Scientist: The target is the HK97-gp10 family putative phage morphogenesis protein from Peptostreptococcaceae.

Target sequence: MEIKITSDAEKILKKFNNTATVEKDVSKLVKDTLYNIEKDAKRDCPVDTGRLRGSITTNIISTYSGEVGTNVEYADYVNSGTRYQEAQPYFDSAVENNEDKFNDTLDEIIERLLE

Starting minibinder: MPLKWTIEIELYELPSGRVVELVAIRRSPDGRRVRVSYFAAGPLTDEEREEVERLMEELARRQ

This is the structural model for those sequences.
């Protein structure tokens, strides 16, 4: 069974006094985090693969969701390495640089709502 | 295969009436990392924990 949640989030947030502030803060956090990952990944991307660097993009899907990445077919081989190529983890390092702050900030925002 | 990091934040109202947050963080290609976590404003009861675990498992199965 597939569960659809987007309408539930709006219903849940209507129960609280500061929903507009929470929505704004979450939206900003999602955007800031994904764009910072893009920036860090582009900075650390091997220069000999300019196609790869230029392909790294961010797509903001909703207030509560988004993605950053690349559709270049060899992107993960560069990031993770192969038998013949040492890993250059430009993407995973960019994520690691930003993930803890994202989690901590999100917890703080939601905790204010759920108090 | 696309190399992507996706964030999806979902709020759930448990049968108890409490609200929890579930965060799906997916890395493509699959097999690198799919992380599902939650937090709530305080300790969950055993029944609430079981429901959260079920939701986390269901969310982890989605691609």
């Amino acid at each position: 069974m597939e569960i659809k949640i987007t309408s539930d989030a709006e219903k849940i947030l209507k129960k609280f006094n500061n929903t507009a502030t929470v929505e704004k803060d979450v939206s900003k956090l999602v955007k800031d985090t994904l764009y910072n990952i893009e920036k860090d990944a582009k900075r650390d991307c091997p220069v000999d693969t300019g196609r790869l660097r230029g392909s790294i993009t961010t797509n903001i899907i909703s207030t509560y969701s988004g993605e950053v990445g690349t559709n270049v077919e060899y992107a993960d081989y560069v990031n993770s390495g192969t038998r013949y190529q040492e890993a250059q983890p430009y993407f995973d390092s960019a994520v690691e640089n930003n993930e803890d702050k994202f989690n901590d900030t999100l917890d703080e925002i939601i905790e204010r709502l759920l108090e | 295969m696309p190399l992507k990091w996706t964030i999806e934040i979902e709020l759930y109202e448990l049968p108890s009436g409490r609200v929890v947050e579930l965060v799906a963080i997916r890395r493509s290609p699959d097999g690198r990392r799919v992380r599902v976590s939650y937090f709530a404003a305080g300790p969950l009861t055993d029944e609430e924990r079981e429901e959260v675990e079920r939701l986390m498992e269901e969310l982890a199965r989605r691609q």

All structures and binding outcomes here are computed predictions, not measurements.

Take L11F with S28L. Binder Leu11, on the first strand, contacts target Ala9, Ile12 and Leu13, while Ser28 has no lasting contact. Would you expect these mutations to destabilise the complex?

Colleague: No, it is likely stabilised, and this variant becomes the incumbent. Phe11 keeps those partners and adds target Tyr64 and Ile110. Leu28 makes no lasting contact, so fuller hydrophobic packing at 11 is a plausible cause, though it isn't isolated.

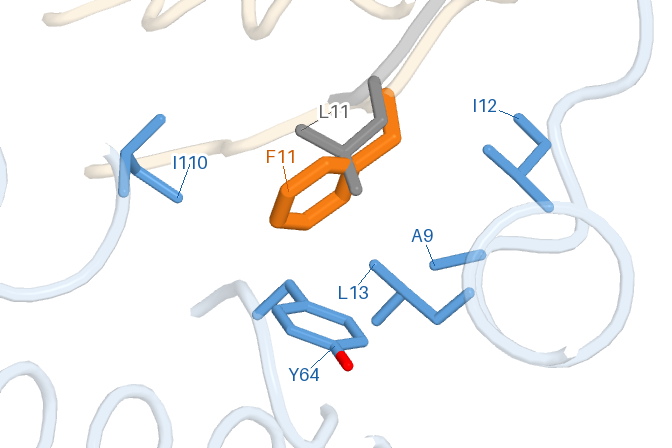
L11F beside target Ala9, Ile12, Leu13, Tyr64 and Ile110, with the old side chain gray, the new one orange and target residues blue. Here and below, any dashes link polar atoms that lie close in one sampled model; the discussion ignores those that don't recur across predictions.

Scientist: Binder Leu3 shares a backbone hydrogen bond with target Thr70 and lies against Ala75, Asp76, Asn79 and Phe91. Glu13 forms a salt bridge with target Lys15. Does the L3H, E13R variant lose affinity?

Colleague: Yes, predicted affinity falls sharply, and no reliable binding arrangement emerges. Histidine may suit that partly greasy site poorly, and arginine could repel Lys15.

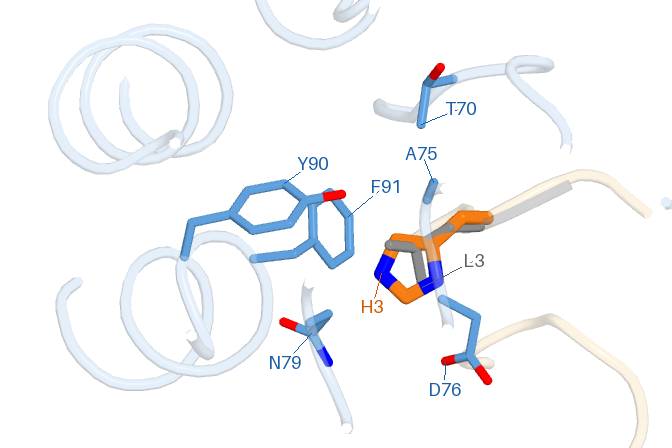
L3H near target Thr70, Ala75, Asp76, Asn79 and Phe91.

Scientist: Binder Lys4 makes a salt bridge with target Glu67. Does K4S outperform the incumbent?

Colleague: No, they are predicted to perform alike. Ser4 only grazes target Val68, Gly69 and Phe91, so the bridge seems dispensable.

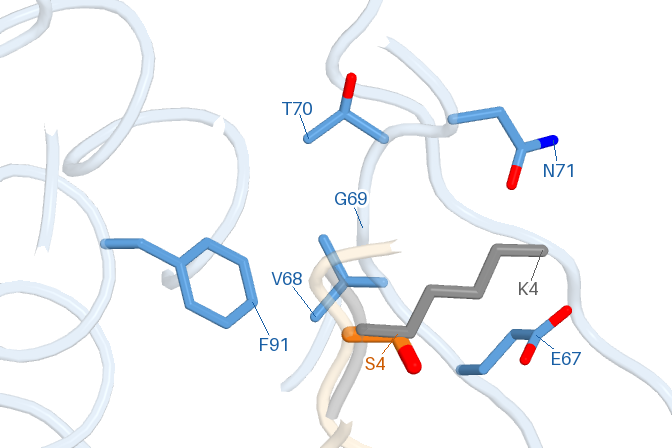
K4S near target Glu67, Val68, Gly69 and Phe91.

Scientist: Binder Ile9 pairs its backbone with target Tyr64 and contacts Leu106. Phe39, on the third strand, meets target Ile110. Would I9E with F39Y destabilise the complex?

Colleague: Yes, probably severely, as the binder finds no convincing placement. Burying a charge among hydrophobic residues is costly, which makes Glu9 the likelier cause.

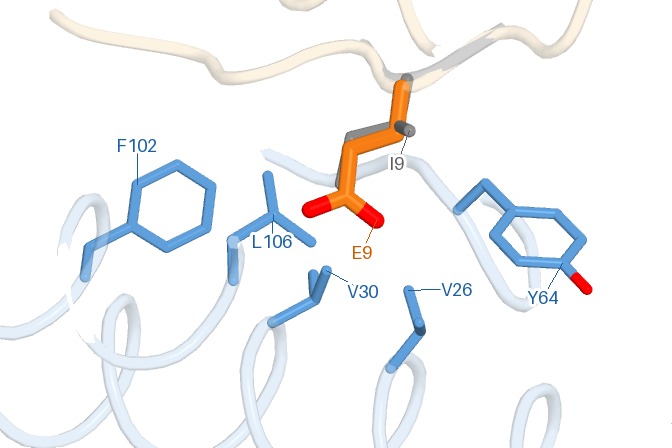
I9E, overlaid on the earlier design's pose, near target Val26, Val30, Tyr64, Phe102 and Leu106.

Scientist: Binder Glu13 and Arg35 form salt bridges with target Lys15 and Glu99, respectively. Does the E13H, R35L variant lose affinity?

Colleague: Yes, predicted affinity drops. His13 just brushes target Lys15, and Leu35 brushes Asn103. Either lost bridge could contribute.

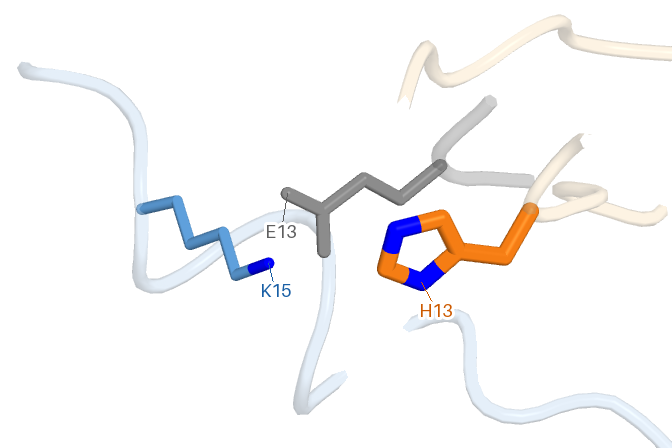
E13H beside target Lys15.

Scientist: Binder Glu8 skims target Tyr64 and Ser65, and Phe39 rests on Ile110. Does E8K with F39V bind better than the incumbent?

Colleague: No, predicted binding is similar. Lys8 contacts target Ser65, while Val39 meets Asp107 and Ile110. Position 39 apparently needs no ring.

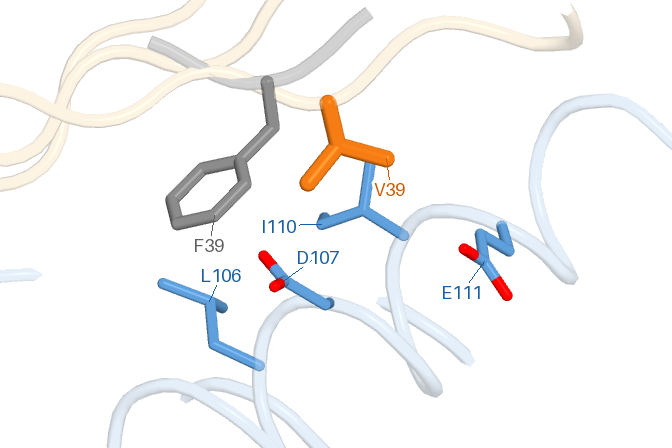
F39V near target Leu106, Asp107, Ile110 and Glu111.

Scientist: Binder Trp5 pairs its backbone with target Val68, and contacts that residue, Leu34, Ile37, Phe91, Val95 and Glu99. Would you expect W5I to destabilise the complex?

Colleague: No, it is likely stabilised, and this is the new incumbent. Ile5 keeps the backbone bond and the packing with Val68, Phe91 and Val95. Further along, binder Ile9 gains target Val30, and Phe11 gains Val26. A smaller, strand-favoring side chain may let the whole strand settle better.

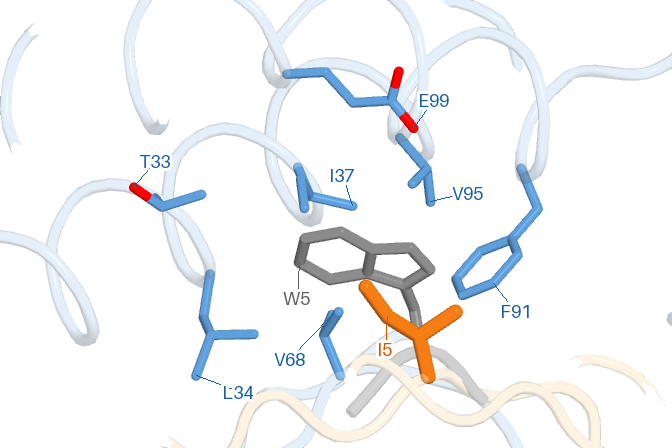
W5I among target Leu34, Ile37, Val68, Phe91, Val95 and Glu99.

Scientist: Binder Phe11 now contacts target Ala9, Leu13, Val26 and Tyr64, while Glu51, in the binder's helix, has no stable partner. Does F11K with E51F lose affinity?

Colleague: Yes, a large loss is predicted. Neither new residue holds a contact, the binder shifts, and its Ile9 leaves target Val30, Phe102 and Leu106. Lysine's charge probably suits this hydrophobic patch badly, though E51F may contribute.

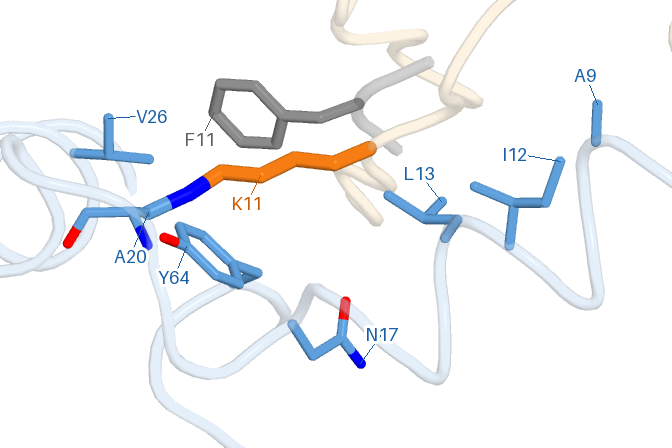
F11K near target Ala9, Ile12, Leu13, Val26 and Tyr64.

Scientist: Binder Ile5 sits against target Val68, Phe91 and Val95, and Glu13 contacts Ile12 and bridges to Lys15. Does I5V with E13Q outperform the incumbent?

Colleague: No, it is predicted to underperform. Val5 keeps the backbone bond but loses its packing with Val68, and Gln13 loses its partners. An underfilled pocket or the missing charge could explain it.

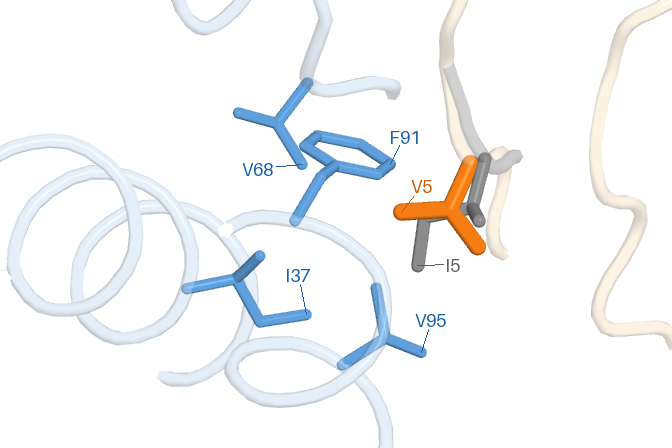
I5V near target Ile37, Val68, Phe91 and Val95.

Scientist: Binder Arg27, on the second strand, forms salt bridges with target Asp76 and Asp92 and a hydrogen bond with Ser80. Arg35 pairs with target Glu99. Would R27Q with R35M destabilise the complex?

Colleague: Yes, a large destabilisation is expected. Gln27 only hydrogen-bonds to Asp92, and Met35 hardly reaches Glu99. Binder Arg32 picks up Asp76, but this acidic surface seems to need more positive charge than that.

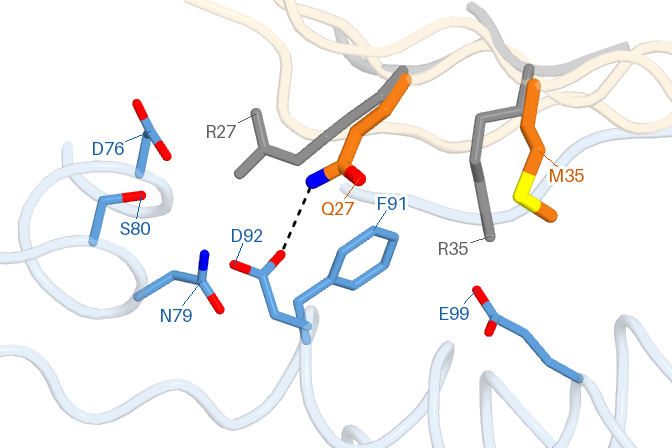
R27Q and R35M near target Asp76, Ser80, Asp92 and Glu99.

Scientist: Does R27K alone, changing that same arginine, lose affinity?

Colleague: Yes, predicted affinity is lower. Lys27 bridges to target Asp92 but misses Asp76 and Ser80. Charge alone seems insufficient, as arginine's broad tip can span several partners.

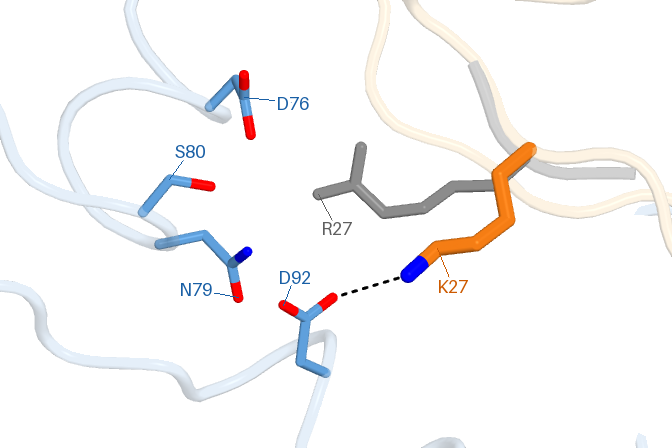
R27K near target Asp76, Ser80 and Asp92.

Scientist: Binder Thr6 lightly touches target Gly66 and Glu67, and Glu21, on the second strand, lies against Leu106 and Ile110. Does T6S with E21M outperform the incumbent?

Colleague: Yes, it is predicted to, and both mutations carry forward. Ser6 contacts Glu67, and Met21 keeps Leu106 and Ile110. Methionine probably suits those nonpolar neighbours better, and it removes a negative charge near target Asp107, but the two mutations' effects can't be separated.

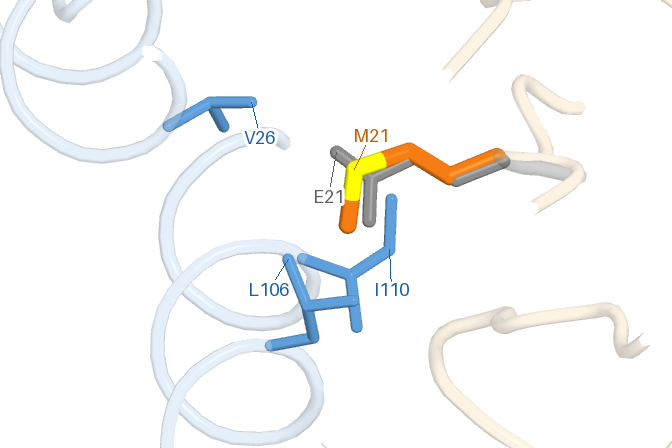
E21M near target Val26, Leu106 and Ile110.

Scientist: Binder Pro2, just before the first strand, grazes target Thr70 and Asn71. Phe39 now contacts target Asn103, Leu106 and Asp107. Would P2N with F39H destabilise the complex?

Colleague: No, stability likely stays the same. Asn2 hydrogen-bonds to the backbone of Thr70, Asn71 and Val72, and His39 to Asn103 and Asp107. Such bonds may merely replace bonds to water.

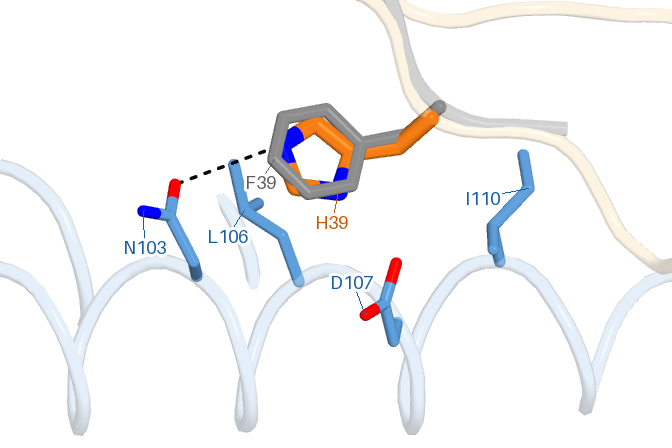
F39H near target Asn103, Leu106, Asp107 and Ile110.

Scientist: Does P2N alone, replacing that lightly engaged proline, lose affinity?

Colleague: No, predicted affinity is preserved. Asn2 bonds to the backbone of target Thr70 and Asn71. Binder Lys4 loses its packing with Val68 and Gly69, and Arg35 its bridge to Glu99, so gains and losses may cancel.

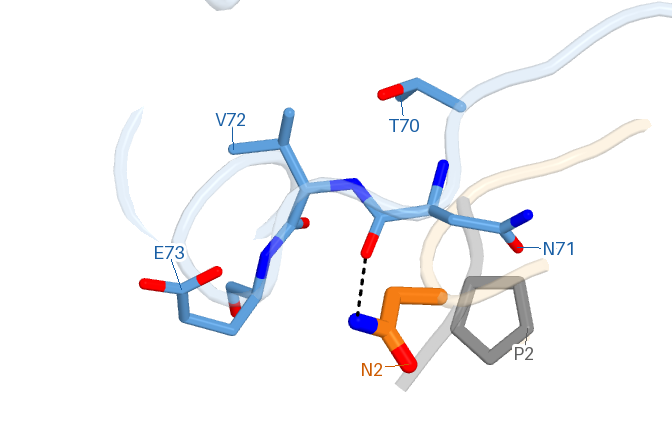
P2N near target Thr70, Asn71, Val72 and Glu73.

Scientist: Binder Met1 only skims target Val72 and Glu73. Does M1P outperform the incumbent?

Colleague: No, they are expected to bind alike. Pro1 meets target Asp76 and Tyr77, but contacts at a flexible chain end may be worth little.

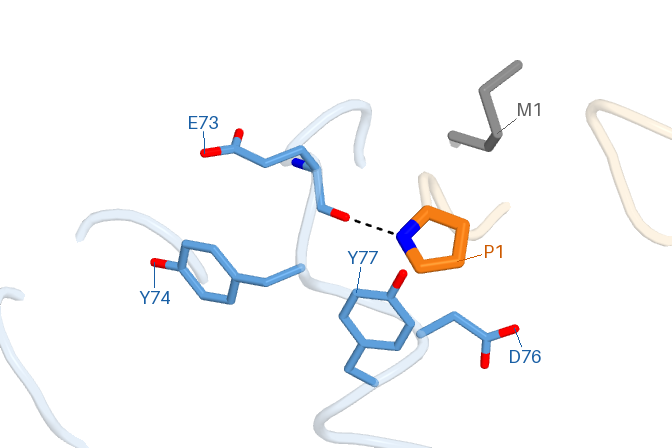
M1P near target Glu73, Tyr74, Asp76 and Tyr77.

Scientist: Binder Leu3 contacts target Ala75, Asp76, Asn79 and Phe91, while Ile5 contacts Phe91 and Val95. Would L3S with I5S destabilise the complex?

Colleague: Yes, probably by a lot. The backbone bonds to target Thr70 and Val68 survive, but Ser3 rests only on Ala75 and Ser5 only on Phe91. Strand pairing seems inadequate without hydrophobic bulk.

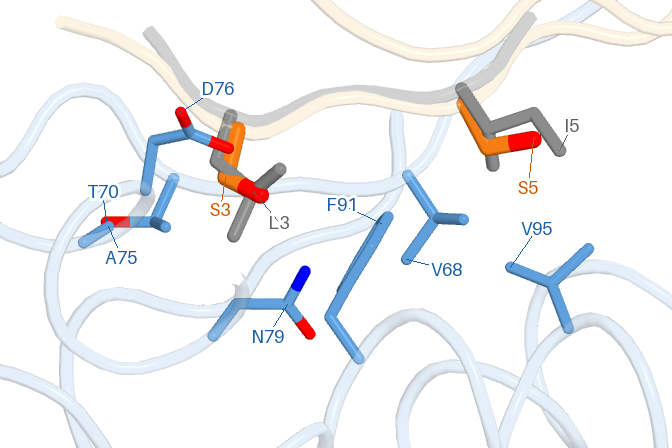
L3S and I5S near target Val68, Thr70, Ala75, Phe91 and Val95.

Scientist: Binder Glu10 has no persistent contact, and Val23 touches target Phe102. Does E10Y with V23S lose affinity?

Colleague: No, predicted affinity holds. Tyr10 reaches the target's own Ile5, Ser23 still meets Phe102, and binder Ile25 joins it there, perhaps compensating for the lost valine.

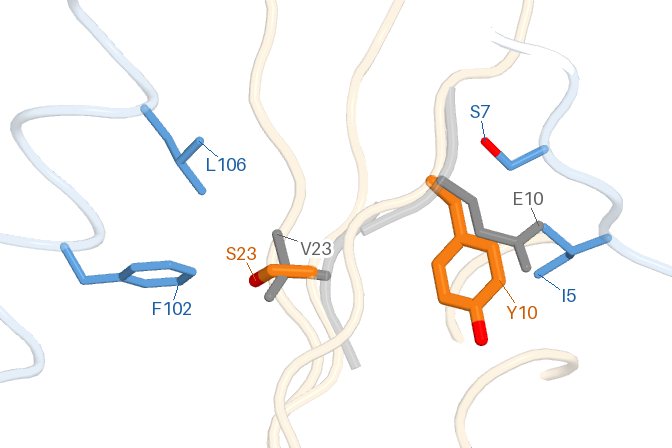
V23S and E10Y near target Ile5, Ser7, Phe102 and Leu106.

Scientist: Binder Phe11 is surrounded by target Ala9, Leu13, Val22, Val26 and Tyr64. Does F11I outperform the incumbent?

Colleague: No, the predictions are about level. Ile11 keeps only Tyr64, while binder Ile9 gains target Phe102 and Met21 gains Val26. The ring seems replaceable by another hydrophobic side chain when neighbours take up the slack.

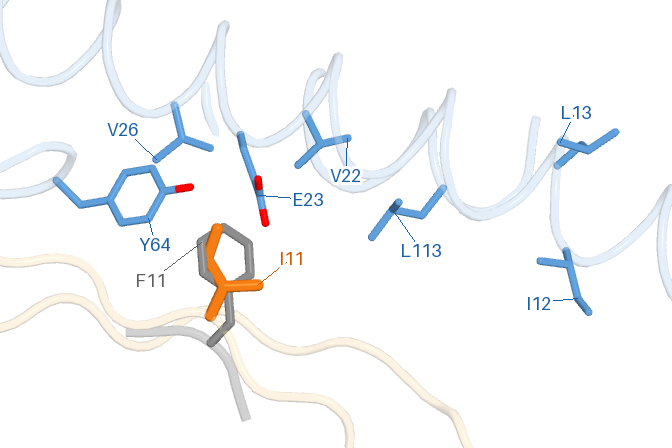
F11I near target Leu13, Val22, Val26 and Tyr64.

Scientist: Would F39H alone, where the binder's phenylalanine meets target Asn103, Leu106 and Asp107, destabilise the complex?

Colleague: No, stability likely stays the same. His39 contacts Asn103 and Leu106 and hydrogen-bonds to Asp107. This partly polar site appears to accept either chemistry.

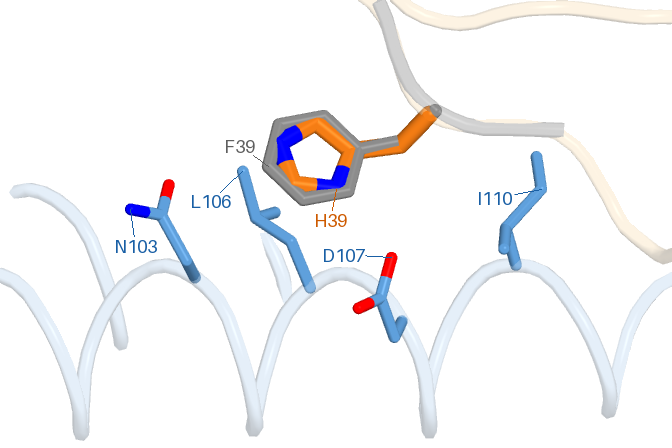
F39H beside target Asn103, Leu106, Asp107 and Ile110.

Scientist: Which design comes out best overall?

Colleague: The one carrying W5I, T6S, L11F, E21M and S28L. It is predicted to bind far better than the start, with a confidently modelled interface.

Final sequence: MPLKISIEIEFYELPSGRVVMLVAIRRLPDGRRVRVSYFAAGPLTDEEREEVERLMEELARRQ

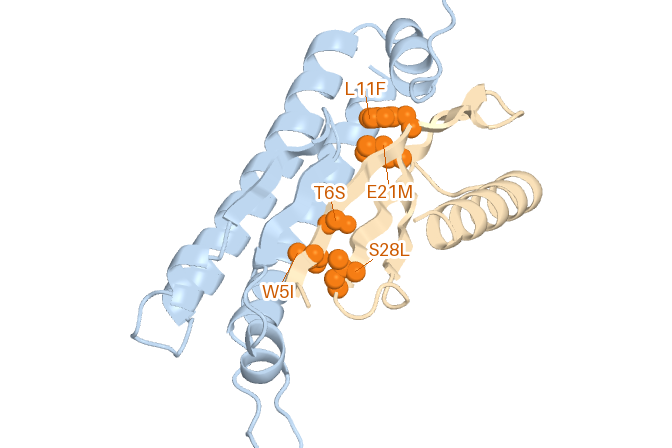
The final complex, with the target pale blue, the binder pale orange and side chains that differ from the start as orange spheres.

Scientist: So what does this target want from a binder?

Colleague: The predictions favor a strand that pairs with the target's backbone from Tyr64 to Thr70 and presents hydrophobic side chains at binder positions 3, 5, 7, 9 and 11, though 7 is never varied. Leucine suits 3, isoleucine beats tryptophan at 5, and phenylalanine or isoleucine serves at 11. Methionine at 21 appears to suit target Leu106 and Ile110.

Around that core, they favor arginine over lysine at binder position 27, facing target Asp76 and Asp92. Keeping Glu13 for target Lys15 and Arg35 for Glu99 looks prudent, though neither is changed alone. Binder positions 1, 2, 4, 8, 10, 23 and 39 tolerate the substitutions tried. The predictions argue against charges at 9 or 11, shrinking 3 and 5 to serine, and removing the positive charges that face the target's acidic patch.